Mutating a nanobody against a Pectobacterium brasiliense AAA family ATPase

The target is an AAA family ATPase from Pectobacterium brasiliense: MLLYVSGPHGAGKTTLINGLLQYDSFHKAYSYDCHIPDRTAYERASIRITKYLLEQQENIRRSKETDKIILADRGIYDTLCYIDAYLSLGWISKEQHQTLIEHINNLFFIYTRKKRDKVILLIPNIENLSLRLRKRSFDGDTRWMQENEHFSQILHDCYLTRFITLEKLNIIKVIWLINNASVMENIVYLRDELSKNNKDNNESK

The starting nanobody, numbered sequentially along its chain, is: QVQLQESGGGLVQAGGSLRLSCAASGNVRRIVVMGWYRQAPGKEREFVAAIFTSGITDYADSVKGRFTISRDNAKNTVYLQMNSLKPEDTAVYYCASNLQHYWGQGTQVTVSS

The predicted pose of the binder on its target:
Amino acid sequence: MLLYVSGPHGAGKTTLINGLLQYDSFHKAYSYDCHIPDRTAYERASIRITKYLLEQQENIRRSKETDKIILADRGIYDTLCYIDAYLSLGWISKEQHQTLIEHINNLFFIYTRKKRDKVILLIPNIENLSLRLRKRSFDGDTRWMQENEHFSQILHDCYLTRFITLEKLNIIKVIWLINNASVMENIVYLRDELSKNNKDNNESK
Amino acid sequence: QVQLQESGGGLVQAGGSLRLSCAASGNVRRIVVMGWYRQAPGKEREFVAAIFTSGITDYADSVKGRFTISRDNAKNTVYLQMNSLKPEDTAVYYCASNLQHYWGQGTQVTVSS
């Protein structure tokens, strides 16, 4: 099974994924390493669409070769949230946003329409988000867009609004997780939720 | 596990108002969004309204301007204020936690002409 771990920057996705990978039932997804130099918001979105398309094709293939859960650190649904935030900030035009949406729909719609992707949406605690963003800046991470608290707030809201729309249209199955507990408590919760969903799917045949 | 208890359903005249409540208990710290769905006889369950713990709201087009969702975070309770009720609003209303993940038992709302 391919399982996405989605969420805004500073949500704690890497920590959660590393914790889950300590269990034999989880494998890390293939990640296409892509250097995205200083580019416009539109160019960065275009590059990410291609990156996630290649990753999805490879990880779907790998998921058929194992009974383990393949964990992906983000996917195309995260790009949808980012381009919504770029539009809200005026970093891309309405026409550019529509072009990106149409591009995503044309490339990904076949897999989405036939089978709903399962996505863990990791939502940061507001206090923890600010602390994590300051830590990245202090450690010499120069991700200027991620340091902008205004951008971070808009992006957080875009994740909530985009994911509610995707779920109520039955495009994805969302496991909503607020990061308000220890890594271990979050892992126990997620493993229980994943176990329940497997039983429900079997009963719903 | 999250348990959801609806209340406030009933019979009301067209043009009237009704307030639904949904109290959440159990593992409430995992709740991100609460909302309402409804199901009329012979129809599929449809989305009505949702509210995030942050206060962000979303509404179905058919209820915008007439219905208001609100929450009391201290009580883990959401409210659906339904104004200008129409006969087509007649349905069983279900509270949902994290959208379609946990469901209440439902409360009947009947709007007479």
């Amino acid at each position: 099974m391919l399982l996405y771990v989605s969420g805004p920057h500073g949500a704690g996705k890497t920590t959660l994924i590393n914790g889950l990978l300590q269990y034999d039932s989880f494998h890390k997804a293939y990640s296409y390493d892509c250097h995205i130099p200083d580019r416009t918001a539109y160019e960065r979105a275009s590059i990410r669409i291609t990156k996630y398309l290649l990753e999805q094709q490879e990880n779907i293939r790998r998921s058929k070769e194992t009974d383990k859960i393949i964990l992906a650190d983000r996917g195309i649904y995260d790009t949808l949230c980012y381009i919504d935030a770029y539009l809200s900030l005026g970093w891309i035009s309405k026409e550019q946003h529509q072009t990106l949406i149409e591009h995503i729909n044309n490339l990904f719609f076949i897999y989405t329409r036939k089978k709903r992707d399962k996505v863990i949406l990791l939502i940061p605690n507001i206090e923890n988000l600010s602390l994590r963003l300051r830590k990245r800046s202090f450690d010499g991470d120069t991700r200027w867009m991620q340091e902008n608290e205004h951008f971070s707030q808009i992006l957080h809201d875009c994740y909530l609004t985009r994911f509610i729309t995707l779920e109520k249209l039955n495009i994805i199955k969302v496991i909503w997780l607020i990061n308000n507990a220890s890594v271990m408590e979050n892992i126990v919760y997620l493993r229980d939720e994943l176990s329940k969903n497997n039983k429900d799917n079997n009963e719903s045949k | 596990q999250v348990q959801l208890q609806e209340s406030g359903g009933g019979l009301v005249q067209a043009g009237g108002s009704l307030r639904l409540s949904c109290a959440a208990s159990g593992n409430v710290r995992r709740i991100v969004v609460m909302g309402w769905y409804r199901q009329a006889p012979g129809k599929e369950r449809e989305f009505v309204a949702a509210i995030f713990t942050s206060g962000i709201t979303d509404y179905a087009d058919s209820v915008k301007g007439r219905f208001t969702i609100s929450r009391d975070n201290a009580k883990n309770t959401v409210y659906l204020q339904m104004n200008s009720l129409k006969p087509e609003d007649t349905a069983v209303y279900y509270c949902a936690s994290n959208l379609q993940h946990y469901w209440g038992q439902g409360t009947q709302v009947t709007v007479s002409s």

Nothing here is measured, and every structure and change in binding is a computed prediction.

What happens if the binder changes R to K at position 29 and V to W at position 33, both in CDR1? R29 makes a backbone hydrogen bond to target N180 and a salt bridge with E185, while V33 rests against target W176. Predicted affinity is far higher, and this mutant becomes the running best. K29 keeps only the hydrogen bond, and W33 reaches target I164 as well as W176. The pose shifts, bringing binder D58 against I164 and moving binder L99 from target I164, E167 and W176 to Y189. The larger ring may cover the hydrophobic surface better, though the two mutations cannot be credited separately.

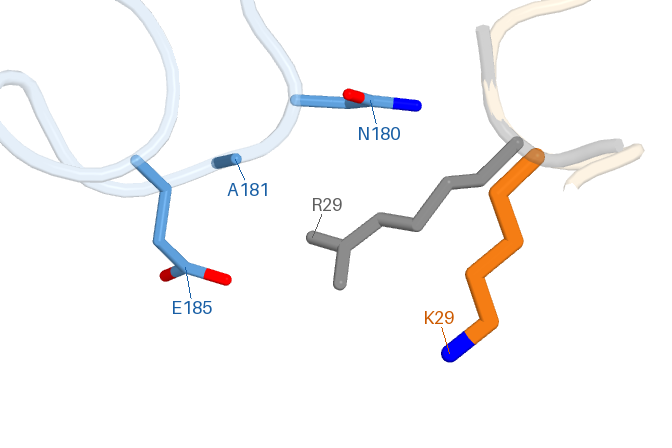
R to K at position 29 near target N180, A181 and E185, with the old side chain gray, the new one orange and target residues blue. Throughout, dashed lines are the polar contacts of just the one model drawn; a bond that most other predictions lack is treated as absent in the text.

What about I to L at position 56, in CDR2, with Y to K at position 102, in CDR3? I56 touches target D157, and Y102 now only grazes target N202. Predicted affinity is higher, so both carry forward. L56 meets D157, L160 and T161, while K102 has no lasting contact. Binder D58 and L99 lose their newly gained packing. Leucine branches farther from the backbone, which may fit this target helix better.

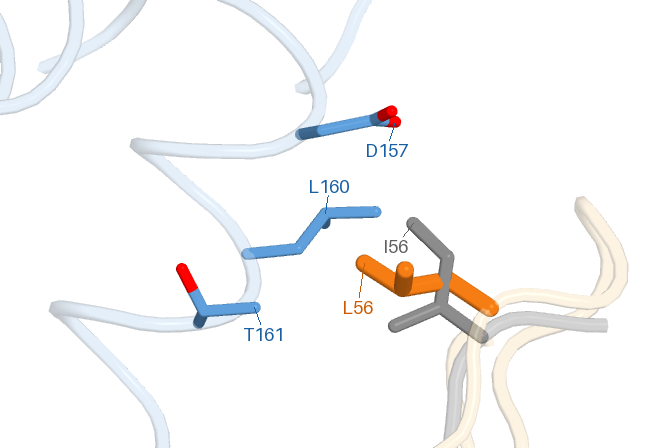
I to L at position 56, with target D157, L160 and T161.

How does CDR1 respond to R to K at position 30 and V to I at position 32? R30 hydrogen-bonds to target N186 and the E185 backbone and lies against Y189; V32 nestles among target I123, W176 and I178. The mutant has far lower predicted affinity and no reliable placement. Lysine may be unable to reproduce arginine's hydrogen bonds, or isoleucine may crowd a snug site.

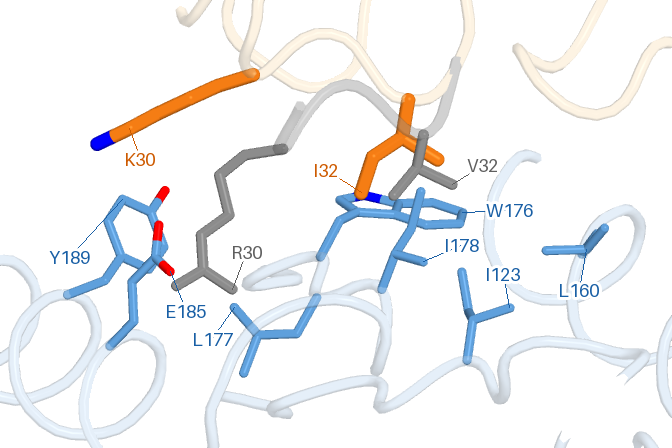
R to K at position 30 and V to I at position 32, with target residues including I123, W176, I178, E185 and Y189.

Suppose the mutations are K to Y at position 29 and N to G at position 98, in CDR3? K29 has its backbone bond to target N180, and N98 leans on target W176. Predicted affinity is far lower, with the binding geometry uncertain. Glycine leaves no side chain to meet W176 and could loosen the loop, but the tyrosine may also contribute.

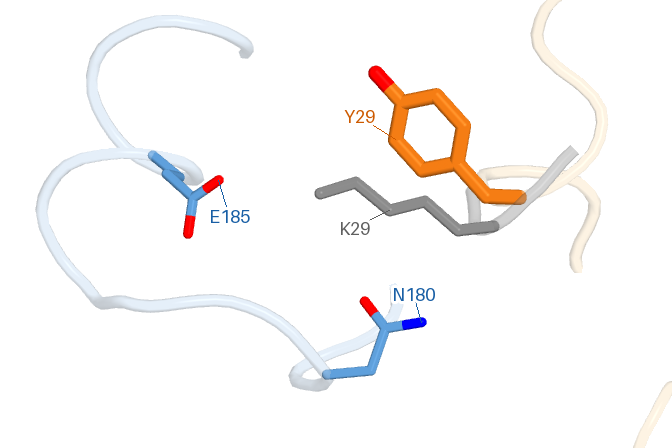
K to Y at position 29, with target N180 and E185.

What follows from two aromatics, L to F at position 56 and L to Y at position 99? L56 contacts target D157, L160 and T161, whereas L99, in CDR3, just brushes Y189. The pair gives far lower predicted affinity. F56 loses T161, and Y99 only skims target Y189 and E193. Three other binder contacts disappear: V32 with I123, the D58 salt bridge with K168, and the H101 hydrogen bond to E193. The added bulk may unseat neighboring residues.

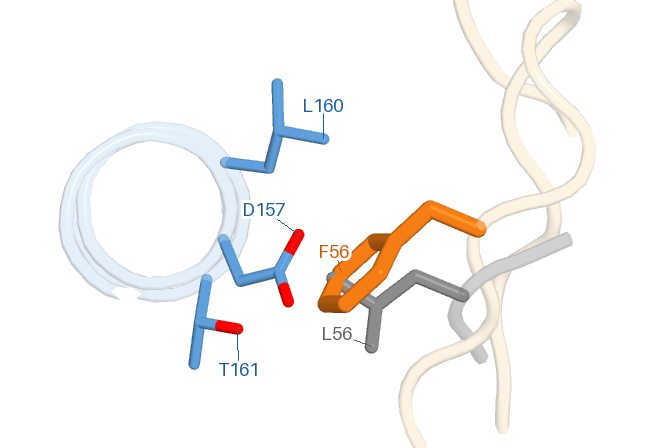
L to F at position 56, with target D157, L160 and T161.

What if two positions revert, W to V at position 33 and K to Y at position 102? W33 lies against target I164 and W176, and K102 has no regular partner. Predicted affinity ends up far lower. V33 makes no persistent contact, and Y102 only grazes target E193 and K196. Binder F47 gains I164, and L99 gains I164 and W176, without making up the difference. Since position 102 touches so little, losing the tryptophan is the likelier cause.

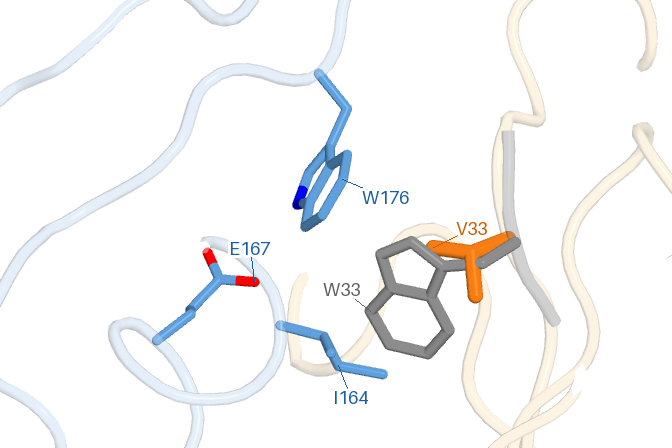
W to V at position 33, with target I164, E167 and W176.

How does the binder fare with R to T at position 30 and F to Q at position 52? R30 engages target E185, N186 and Y189, while F52, in CDR2, sits against target L160, I164 and W176. Here predicted affinity is far lower, and no dependable pose emerges. Threonine probably lacks arginine's reach, and glutamine puts a polar amide against a hydrophobic patch.

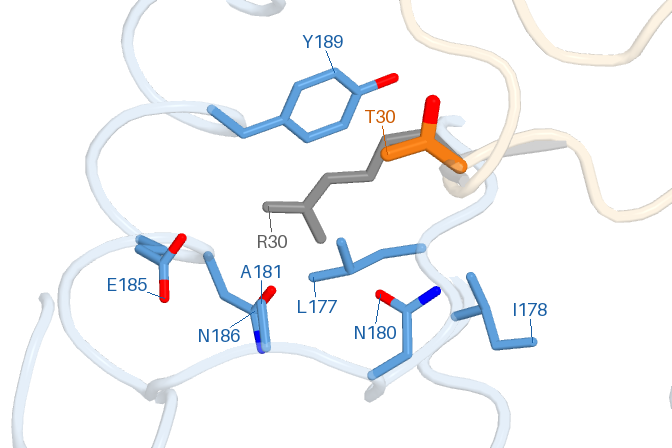
R to T at position 30, overlaid on the earlier pose, with target residues including E185, N186 and Y189.

What do two charges do, L to R at position 56 and N to D at position 98? L56 rests on target D157, L160 and T161, and N98 on W176. The result is far lower predicted affinity. The binder adopts a different pose, where R56 hydrogen-bonds to target N106 and D98 lightly touches R162 and T165. Charges may be poorly tolerated beside L160 and W176, even with the acidic D157 nearby.

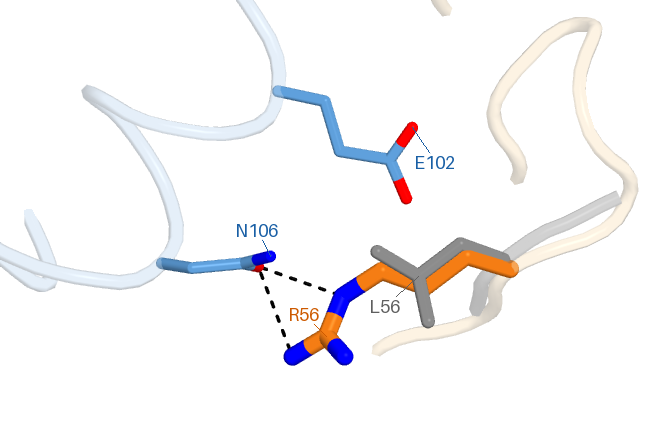
L to R at position 56, with the old binder overlaid on the new pose, near target E102 and N106.

What comes of R to L at position 30 with F to V at position 52? R30 bonds to target E185 and N186, and F52 covers L160, I164 and W176. Predicted affinity is far lower for this mutant, whose placement is unresolved. Leucine's side chain cannot hydrogen-bond, and valine may be too small to span three target residues.

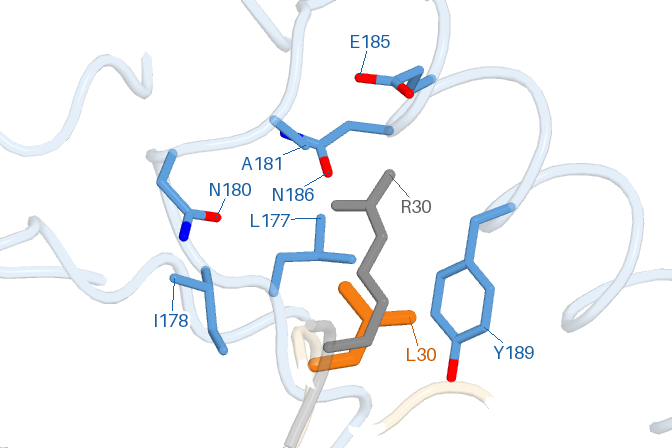
R to L at position 30, with target residues including E185, N186 and Y189.

And K to T at position 29 with F to I at position 52? K29 meets target N180 through a backbone bond, and F52 meets L160, I164 and W176. This mutant has no trustworthy pose, and its predicted affinity is far lower. A backbone bond need not depend on the side chain, so suspicion falls on isoleucine, which is hydrophobic but lacks a broad, flat face.

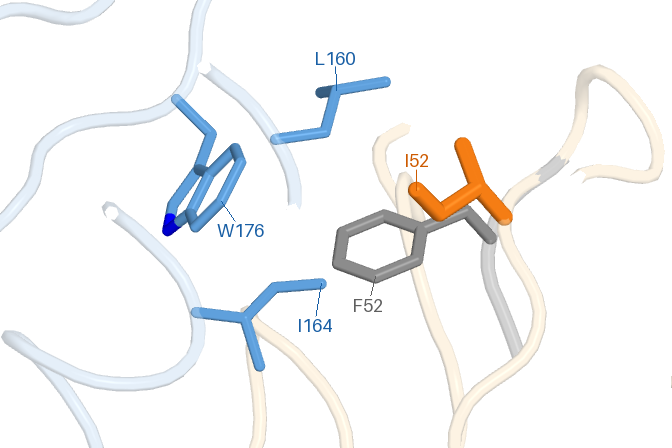
F to I at position 52, with target L160, I164 and W176.

Where does K to R at position 29 lead, alongside F to D at position 52? K29 bonds to target N180, and F52 lies on L160, I164 and W176. Far lower predicted affinity follows, with no clear binding mode. R29 was compatible with the starting pose, so the likelier problem is burying aspartate's charge among nonpolar side chains.

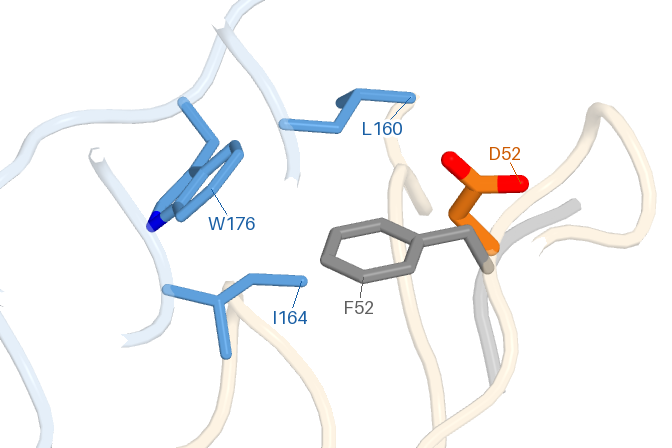
F to D at position 52, with target L160, I164 and W176.

What if K to R at position 29 comes with F to Y at position 52 instead? The same contacts are at stake: K29 with target N180, and F52 with L160, I164 and W176. Predicted affinity is far lower. R29 keeps the N180 bond and regains the E185 salt bridge. Y52 touches L160 and I164 and hydrogen-bonds to the L160 backbone, but leaves W176. The hydroxyl may draw the ring away from packing that matters more than the added polar contacts.

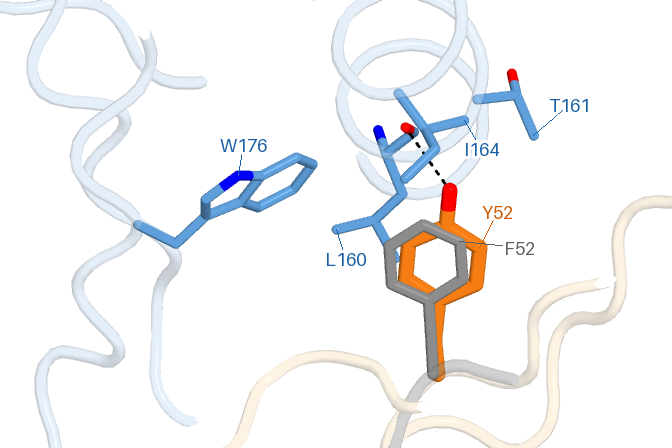
F to Y at position 52, with target L160, T161, I164 and W176.

What is the effect of V to T at position 28, in CDR1, and D to V at position 58, in CDR2? V28 has no consistent contact, and D58 forms a salt bridge with target K168. Predicted affinity is higher, making this the running best. T28 also stays clear of the target, while V58 trades the salt bridge for contact with I164. Extending the hydrophobic cover may be worth more than the ion pair, though an indirect effect of T28 remains possible.

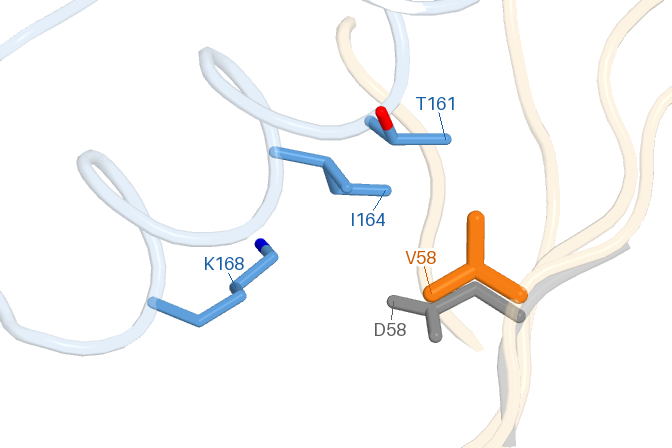
D to V at position 58, with target T161, I164 and K168.

On this background, what about R to L at position 30 and F to Q at position 52? R30 still holds target E185, N186 and Y189, and F52 holds L160, I164 and W176. The mutant's predicted affinity is far lower, and its pose is in doubt. The likely reason is a double mismatch: a nonpolar residue at a hydrogen-bonding site and a polar one at a hydrophobic site.

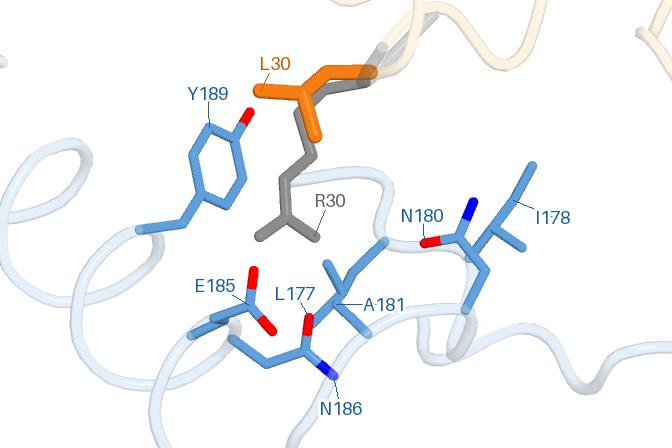
R to L at position 30, overlaid on the earlier pose, with target residues including E185, N186 and Y189.

How do R to T at position 30 and N to F at position 98 play out? R30 bonds to target E185 and N186, and N98 touches W176. Predicted affinity comes out far lower, without a convincing complex. Every mutant that replaces R30 fares this way, so that loss could suffice, leaving phenylalanine's effect unclear.

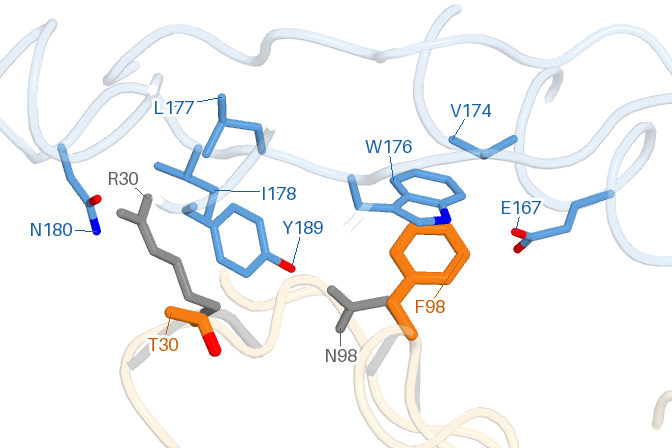
R to T at position 30 and N to F at position 98, overlaid on the earlier pose, with target residues including W176, N180 and Y189.

What happens with V to E at position 32 and N to Y at position 98? V32 tucks against target I123, W176 and I178, and N98 also borders W176. Predicted affinity is far lower, and the binder cannot be placed with confidence. Glutamate probably suits the nonpolar strand surface poorly, and tyrosine may not fit where asparagine does.

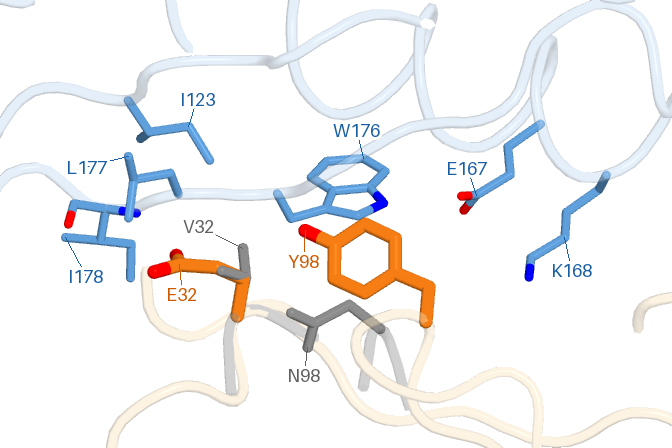
V to E at position 32 and N to Y at position 98, overlaid on the earlier pose, with target residues including I123, W176 and I178.

The best design overall carries T28, K29, W33, L56, V58 and K102. Its predicted affinity is far higher than the starting nanobody's, and its modelled interface is confident.

Its sequence is: QVQLQESGGGLVQAGGSLRLSCAASGNTKRIVWMGWYRQAPGKEREFVAAIFTSGLTVYADSVKGRFTISRDNAKNTVYLQMNSLKPEDTAVYYCASNLQHKWGQGTQVTVSS

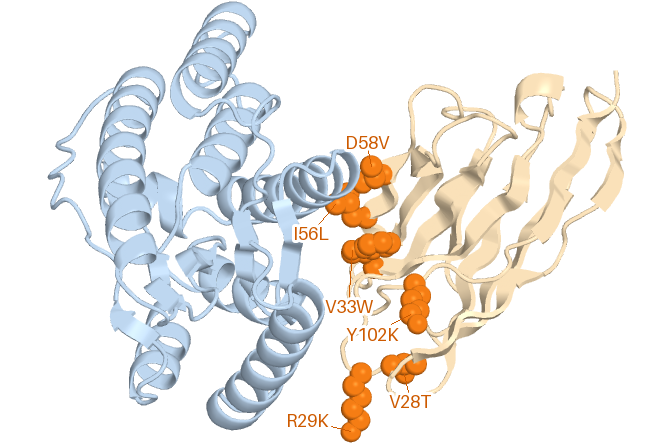
The final complex, with the target pale blue, the binder pale orange and side chains that differ from the start as orange spheres.

For this target, the predictions favor close, mostly hydrophobic cover of W176, I123 and I178 on the strands and L160 and I164 on the adjoining helix. The binder supplies it with a small valine at 32, a large tryptophan at 33, an unsubstituted phenyl ring at 52, leucine at 56 and valine at 58. Binder N98 adds a compact, neutral contact with W176, and framework F47 rests against target K168. The polar anchor is binder R30, whose long side chain reaches target E185, N186 and Y189.

The predictions disfavor replacing R30, F52 or N98, shrinking W33, enlarging V32 or L56, and putting charges at 32, 52, 56 or 98. Salt bridges from binder positions 29 and 58 appear dispensable. Because mutations always come in pairs, each single-position preference is an inference, best supported at 30 and 52, where several different replacements all accompany far lower predicted affinity.